# Nanobody edits against an ABM domain-containing protein

The target is an ABM domain-containing protein from unclassified Gemmatimonadota, possibly a single domain of it.

Target sequence: MITITAQFTMKAGATSLALARVAAVRRQTDREQPGALVYLVHRLLDARKRPTRTLVFYECYRDRKALQAHLDSSSWKALVKGWSDCFEGTPKDIQVTFLARLAGFAHLEAPGTLR

Starting nanobody, numbered sequentially along the chain: QVQLQESGGGLVQAGGSLRLSCAASGSDLMIFTAGWYRQAPGKEREFVAGIYLGVYKYYADSVKGRFTISRDNAKNTVYLQMNSLKPEDTAVYYCAVDGVPDDDDDDKDAVLEEYWGQGTQVTVSS

Computed backbone of the complex, before any changes:
Amino acid sequence: MITITAQFTMKAGATSLALARVAAVRRQTDREQPGALVYLVHRLLDARKRPTRTLVFYECYRDRKALQAHLDSSSWKALVKGWSDCFEGTPKDIQVTFLARLAGFAHLEAPGTLR
Amino acid sequence: QVQLQESGGGLVQAGGSLRLSCAASGSDLMIFTAGWYRQAPGKEREFVAGIYLGVYKYYADSVKGRFTISRDNAKNTVYLQMNSLKPEDTAVYYCAVDGVPDDDDDDKDAVLEEYWGQGTQVTVSS
Repeated sequence: MITITAQFTMKAGATSLALARVAAVRRQTDREQPGALVYLVHRLLDARKRPTRTLVFYECYRDRKALQAHLDSSSWKALVKGWSDCFEGTPKDIQVTFLARLAGFAHLEAPGTLR
Repeated sequence: QVQLQESGGGLVQAGGSLRLSCAASGSDLMIFTAGWYRQAPGKEREFVAGIYLGVYKYYADSVKGRFTISRDNAKNTVYLQMNSLKPEDTAVYYCAVDGVPDDDDDDKDAVLEEYWGQGTQVTVSS
């Protein structure tokens, strides 16, 4: 099991484009990568609980092969190739942190269809 | 046990080309980041080129446009194509990788570890 967080910031004035490209990555990951077990996209909240332009991802992969398949995916590559259109800095500014899970559970209250 | 092995160094005339390879032993290392560094006699080790998150390539200004880093995921191998070589490129070249080794144990969750090669000499004659 590989658990990571990723963090990076959308450019002011380009958040709709940034979110659309992130959604494309999420949808391809869900559709094509069965080894991607968790892929959650968040906006960081400020001190007043307001969404910022910073995105935080929580991701779980079955194994190294599953993580590699995600990094090799066309939507991820396209997001990195077009980075300067909608994200601050360069791809080197993506903060990736590896986590070792001690314990936990997930209760997903999804209102819709799971297919 | 993961070990990195550089190859492809040697003596070349100015203006020539070399291709360095860095192979990770053990088919089970997932390379997360990779880079090339160099150290000339009497100087500190300096960054040359890197790949971040599988796809993002970046270079030191001194080699930009002349050197190309690449990776073959199937072979667990990182390459440095060096063109238009100059005498100031003379150095020992080191491969460095941040990777996820094989985890045969549930308690060995995704640990990103740093690995270095032994270095390969590149000498560019005038």

All structures and binding effects described here come from computation, and none has been measured.

## CDR2 near target residues P91 to V96

Trial 1 combines Y52D and L53F, and the variant is predicted to bind far worse than the starting design. In the starting binder, Y52 rests against target P91 and K92 and hydrogen bonds to the backbone of I94, while L53 meets target W76, I94 and V96. The variant cannot be placed reliably on the target. Aspartate removes a broad ring and phenylalanine adds bulk beside it; either could be disruptive, and neither is kept.

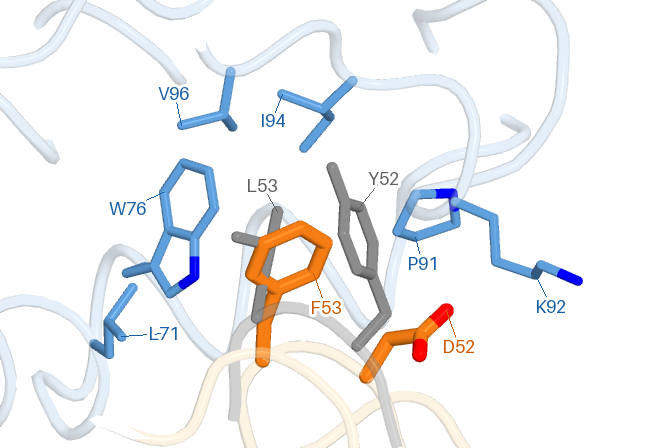
Binder edits Y52D and L53F near target W76, P91, K92, I94 and V96, with old side chains in gray, new ones in orange and target residues in blue. Here and below, any dashes link polar atoms that lie close in one sampled model; the description keeps to bonds found in a majority of the models.

## CDR3 and the target's N-terminus

Trial 2 introduces V100F and A110P, with which the starting design is predicted to be outperformed as a binder. Binder F100 keeps the valine's contacts with target R64 and F98, including the backbone hydrogen bond to R64, and also reaches I2. Binder P110 touches target M1 as well as I2. Nearby, binder P101 gains a backbone hydrogen bond to R64, and binder D109 leaves target A100.

The larger ring plausibly fills a nonpolar space, and proline may steady the loop, although their contributions cannot be separated here. Both edits are carried forward.

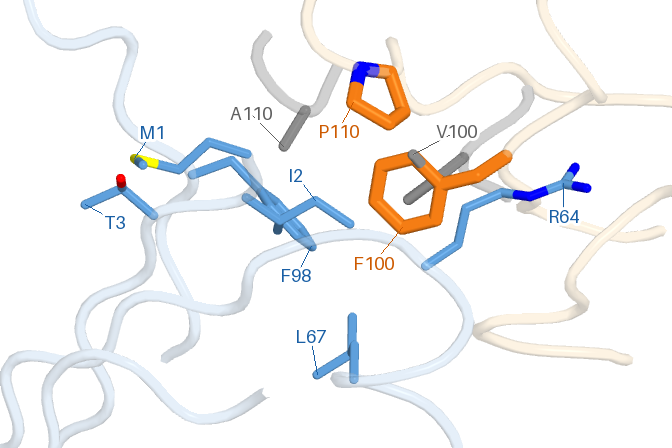
V100F and A110P in the binder, with target M1, I2, R64, L67 and F98.

Trial 3 tests K108D, for which the computed result is essentially no change in affinity. Neither lysine nor aspartate at this CDR3 position makes a lasting contact with the target, which probably explains why reversing the charge matters so little. K108 stays.

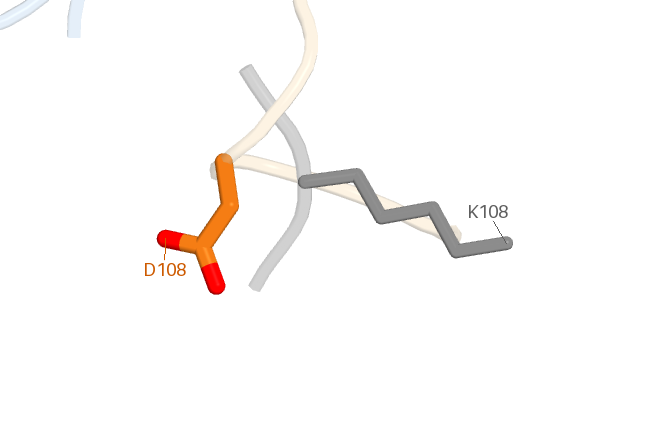
K108D in the binder, with no target residue near enough to show.

## CDR1 and CDR3 along the nonpolar surface

Trial 4 pairs F32I with D109L, and predicted binding falls far below that of the best design so far. Binder F32, in CDR1, lies against target L67, L71 and F98. Binder D109 now touches target M1 and hydrogen bonds to its backbone. The variant has no dependable modelled arrangement. Isoleucine may cover less of the nonpolar patch than a ring does, and leucine has no side-chain group for hydrogen bonding, so either edit could be responsible. Both are dropped.

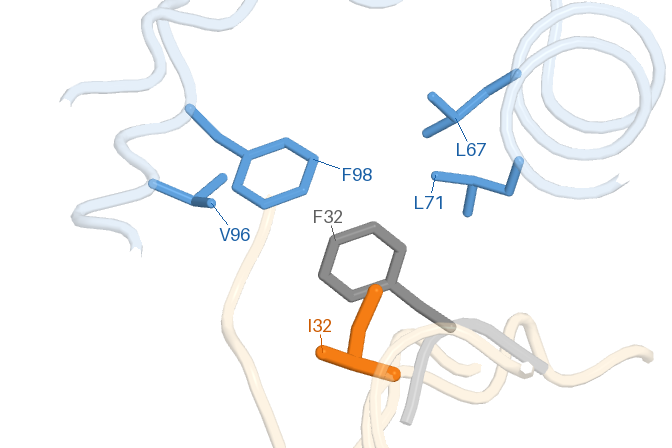
The binder's F32I edit beside target L67, L71, V96 and F98.

Trial 5 makes L29I, which is expected to match the best design so far as a binder. Leucine and isoleucine at this CDR1 position both only graze target R64. Rearranging the branches of a side chain at the rim appears to have little effect, and L29 is retained.

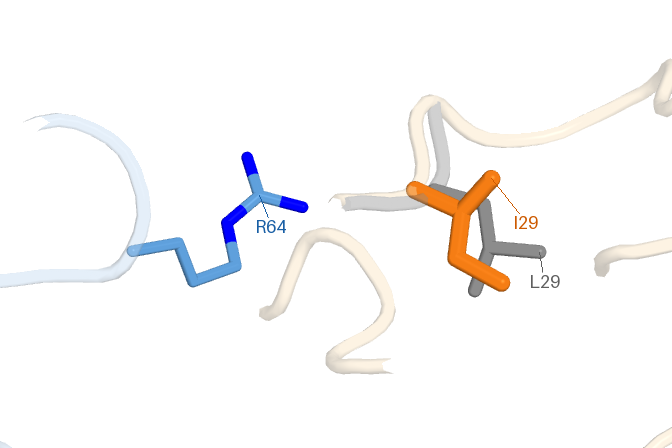
L29I in the binder, next to target R64.

## CDR2 at the I94 backbone

Trial 6 tests Y52D alone and gives a predicted loss in affinity. Binder D52 holds no stable contact with the target, so the tyrosine's packing with P91 and K92 and its hydrogen bond to I94 disappear. Binder L53 trades target V96 for P91, and binder P101 loses its bond to R64.

Although target K92 offers an opposite charge, aspartate forms no salt bridge, suggesting that the site depends on the tyrosine's shape and reach. The loss is milder than in trial 1, but the parent design differs, so the gap cannot be assigned to L53F. Y52 stays.

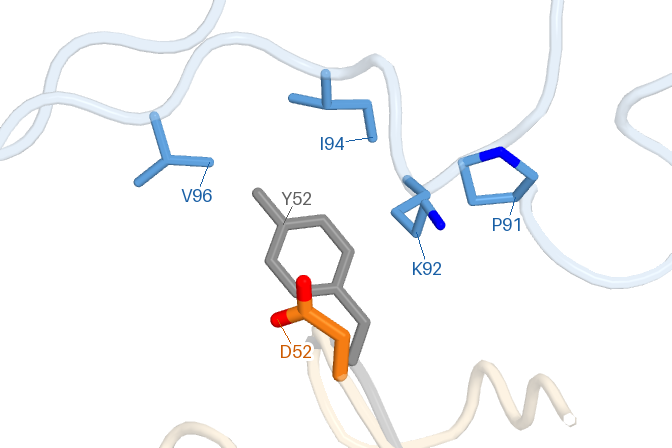
Y52D in the binder, facing target P91, K92, I94 and V96.

## CDR3 between R64 and M1

Trial 7 combines P101R and D109E, and the variant is modelled as binding much more weakly than the best design so far. Before the edits, the backbone of binder P101 hydrogen bonds to target R64, and binder D109 engages target M1. Afterwards, the position of the binder is uncertain. Arginine removes proline's backbone constraint and brings a positive charge near R64, while glutamate keeps the aspartate's charge on a longer side chain. Either change might unsettle the loop, and neither is adopted.

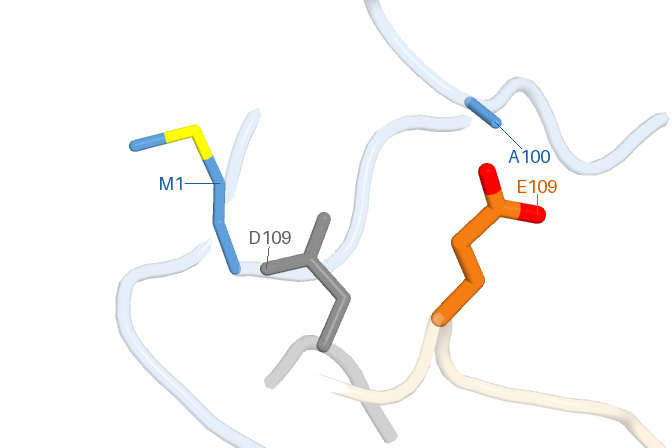
The binder's D109E edit near target M1 and A100, with the variant overlaid on the earlier design's pose.

Trial 8 introduces D102Q, and the predictions put it about level with the best design so far. Binder D102 lies against target R64 and forms a salt bridge with it. Neutral glutamine keeps the contact without the bridge, and binder P101 also loses its backbone bond to R64. These interactions apparently add little net benefit, perhaps because water competes well for polar groups at a surface. The edit is not kept.

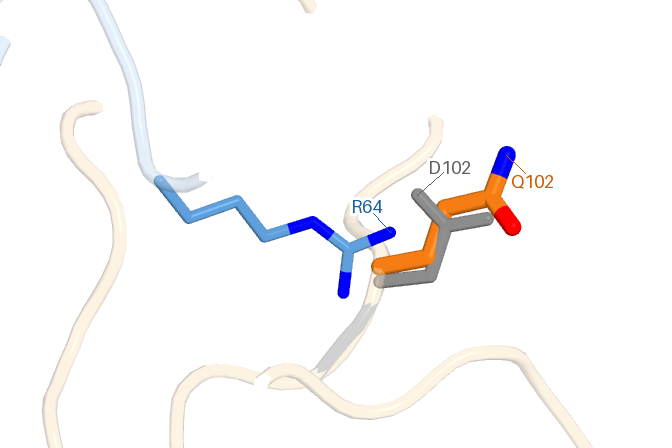
D102Q in the binder, alongside target R64.

Trial 9 tries D102E at the same position, with no appreciable change in predicted affinity. Glutamate still touches target R64 but does not form the salt bridge, despite its negative charge. Together with the glutamine result, this suggests that the bridge is dispensable. D102 remains in the binder.

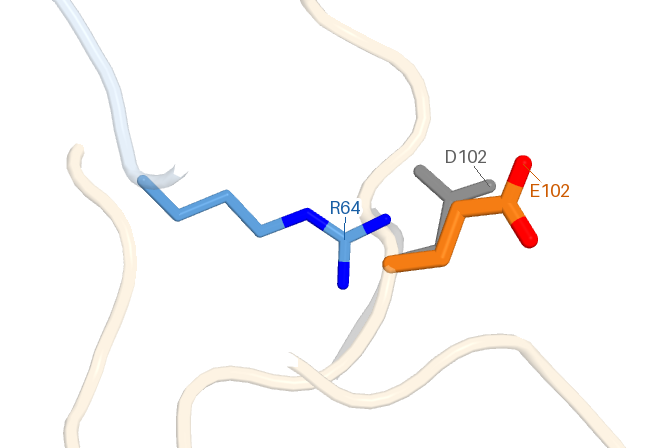
D102E in the binder, alongside target R64.

Trial 10 makes D109V alone, and relative to the best design so far it is predicted to bind far worse. Valine cannot reproduce the aspartate's side-chain hydrogen bonding near the backbone of target M1, and no trustworthy complex emerges. The edit is rejected.

This result shows that a change at binder position 109 can be enough to cause a large predicted loss. The leucine and glutamate variants fared similarly, although each carried another edit. One reading consistent with all of them is that the site needs a side chain that is both short and polar, either to meet M1 or to support the loop's shape.

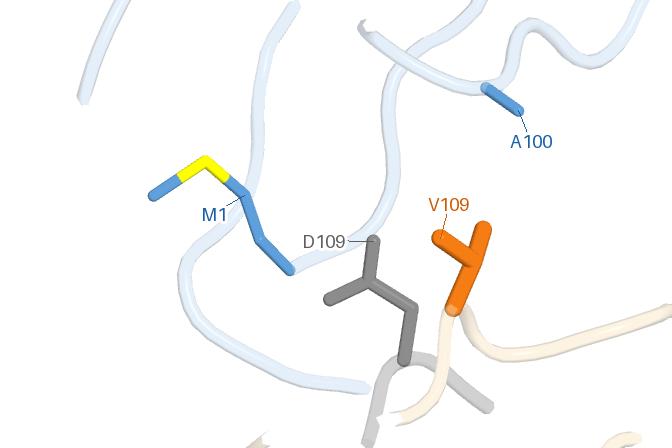
D109V in the binder, near target M1 and A100.

Trial 11 introduces F100A, which leaves the best design so far as much the stronger predicted binder. Binder F100 spans target I2, R64 and F98, and its backbone hydrogen bonds to R64. With alanine, the model finds no reliable placement. Alanine has the same backbone groups, so the likely cause is the loss of the side chain that fills this largely nonpolar site. F100 is retained.

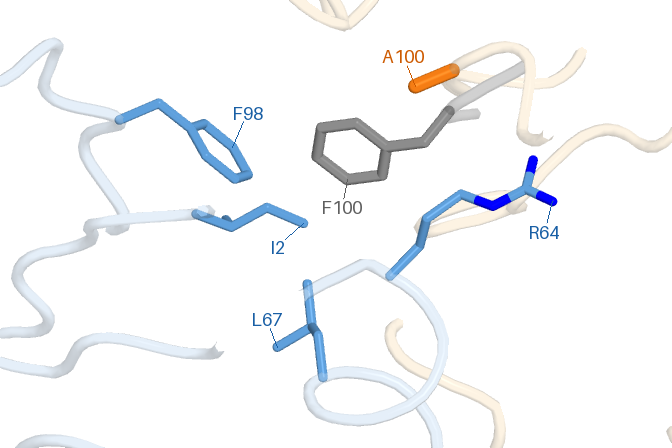
F100A in the binder among target I2, R64, L67 and F98, with the variant overlaid on the earlier design's pose.

## CDR1 behind the contact surface

Trial 12 tests T33N and yields a predicted gain in affinity. Neither threonine nor asparagine at this binder position touches the target consistently. Elsewhere, binder Y56 picks up a contact with target T90, and binder L53 loses a backbone hydrogen bond to target W76. An indirect adjustment of CDR2 is possible, but the contacts do not explain the gain. T33N is carried forward.

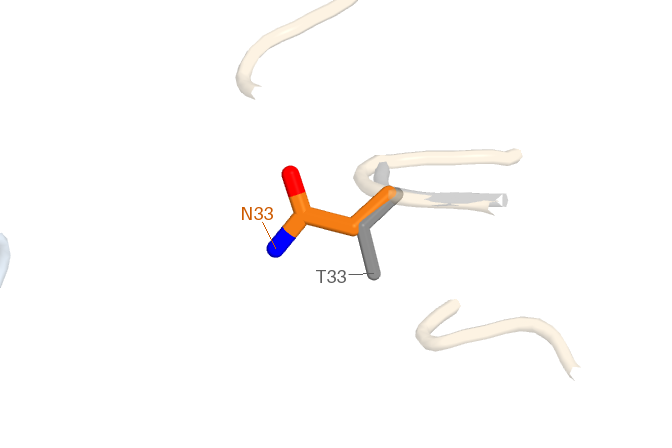
T33N in the binder, with no target residue within drawing distance.

## CDR2 and CDR3 around the target helices

Trial 13 pairs Y56W with F100R, and computed binding is much poorer than for the best design so far. Binder Y56 lies along target T90, P91 and K92, while binder F100 sits among target I2, R64, L67 and F98. The variant cannot be docked with any certainty. Arginine would place a positive charge in a mostly nonpolar site next to R64, and tryptophan may be too wide for the tyrosine's place. The alanine result makes position 100 a reasonable suspect, but this trial does not isolate it. Both edits are discarded.

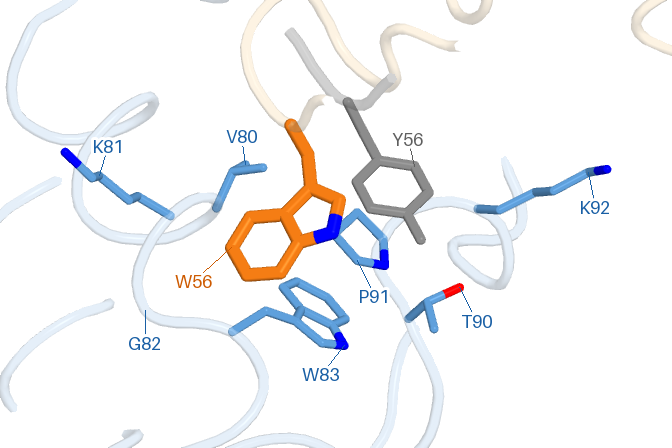
The binder's Y56W edit near target V80, W83, T90, P91 and K92.

Trial 14 makes G54R, which is expected to outperform the best design so far. Binder G54, in CDR2, has no side chain and no persistent target contact. Arginine extends along Q68 and L71 of a target helix and forms a salt bridge with D72. Its hydrocarbon stem suits the leucine and its charged tip suits the aspartate, so the gain probably comes from adding both packing and charge pairing at a previously unused position. G54R is carried forward.

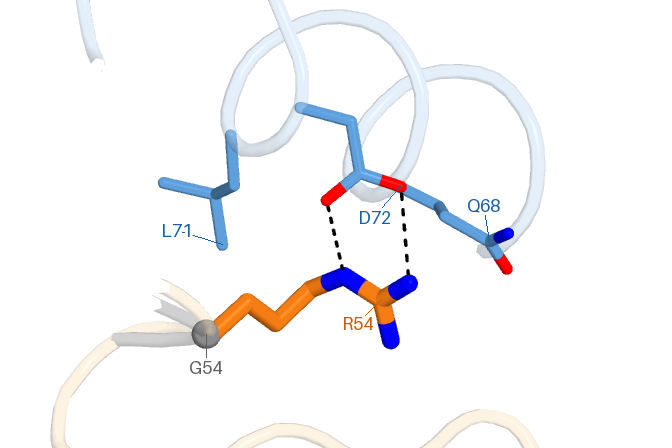
G54R in the binder, with target Q68, L71 and D72.

## CDR2 and the T90 to K92 segment

Trial 15 tests K57P, and predicted affinity stays about the same. Neither lysine nor proline at this binder position keeps in touch with the target. The loop seems to accommodate the more constrained backbone without benefiting from it, and K57 stays.

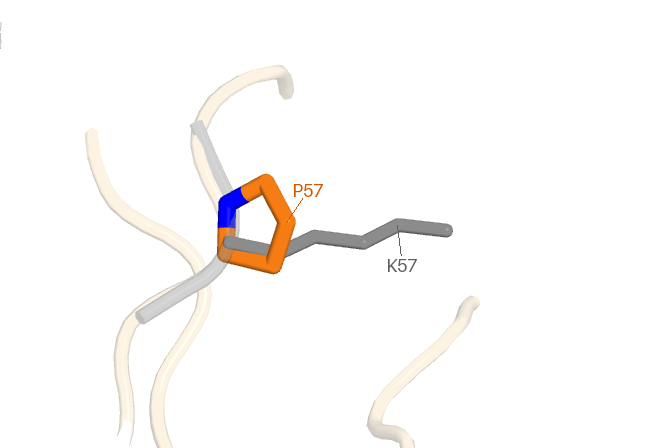
K57P in the binder, with no target residue close enough to appear.

Trial 16 combines Y52W and Y56I, and the variant is predicted to bind far worse than the best design so far. Binder W52 keeps the contacts with target P91 and K92 and adds packing with I94 and V96, but loses the tyrosine's hydrogen bond to the I94 backbone. Binder I56 retains target V80 and P91 while giving up T90 and K92. The added nonpolar contact apparently fails to offset the lost bond, the reduced coverage, or both. The edits are not separated, and neither is kept.

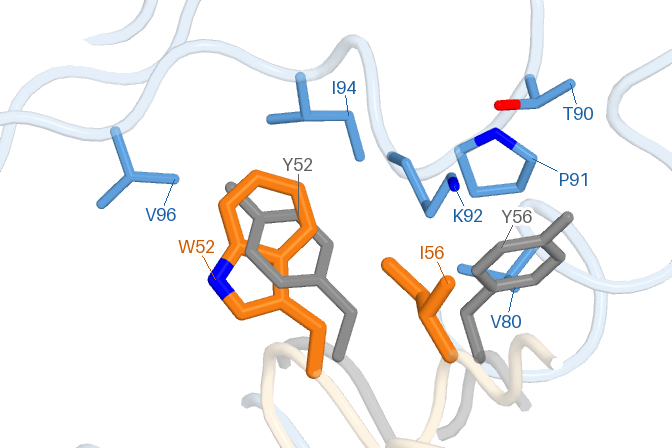
Y52W and Y56I in the binder, with target V80, T90, P91, K92, I94 and V96.

## The final design and the target's preferences

The best design overall is that of trial 14, carrying T33N, G54R, V100F and A110P. It is predicted to bind far better than the starting nanobody, and its interface is modelled with confidence.

Final sequence: QVQLQESGGGLVQAGGSLRLSCAASGSDLMIFNAGWYRQAPGKEREFVAGIYLRVYKYYADSVKGRFTISRDNAKNTVYLQMNSLKPEDTAVYYCAVDGFPDDDDDDKDPVLEEYWGQGTQVTVSS

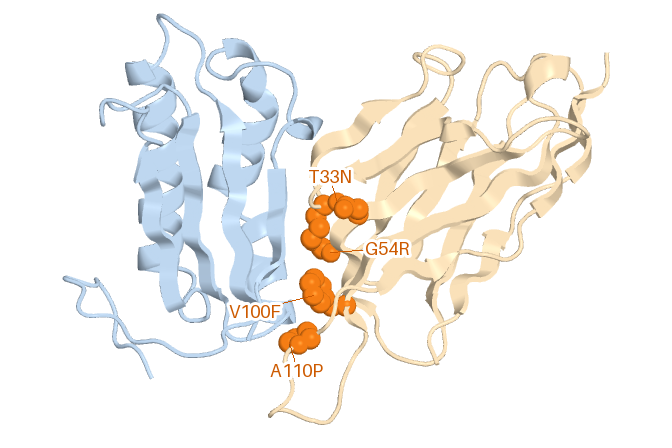
The whole final complex, with the target in pale blue, the binder in pale orange and side chains that differ from the start as orange spheres.

The predictions favor a binder that covers the nonpolar surface formed by target I2, L67, L71 and F98. Phenylalanine at binder position 100 is the best-supported choice there, with F32 beside it and P110 against I2, although those neighbors were never edited alone. At the edge of this surface, target M1 appears to suit a short, polar aspartate at binder position 109.

In CDR2, the predictions favor tyrosine at position 52, which packs with target P91 and K92 while hydrogen bonding to I94, and arginine at 54, which runs past target L71 to pair with D72. Y56 covers target V80 and T90 to K92, and both variants that replace it fare badly, though each has a second edit. Asparagine is preferred to threonine at binder position 33 for reasons that remain unclear. Binder positions 29, 57, 102 and 108 tolerate the substitutions tried, even where this removes a salt bridge to target R64.

The clearest changes to avoid, on these predictions, are shrinking binder F100 to alanine, replacing D109 with a nonpolar residue such as valine, and exchanging the ring of Y52 for a short acid.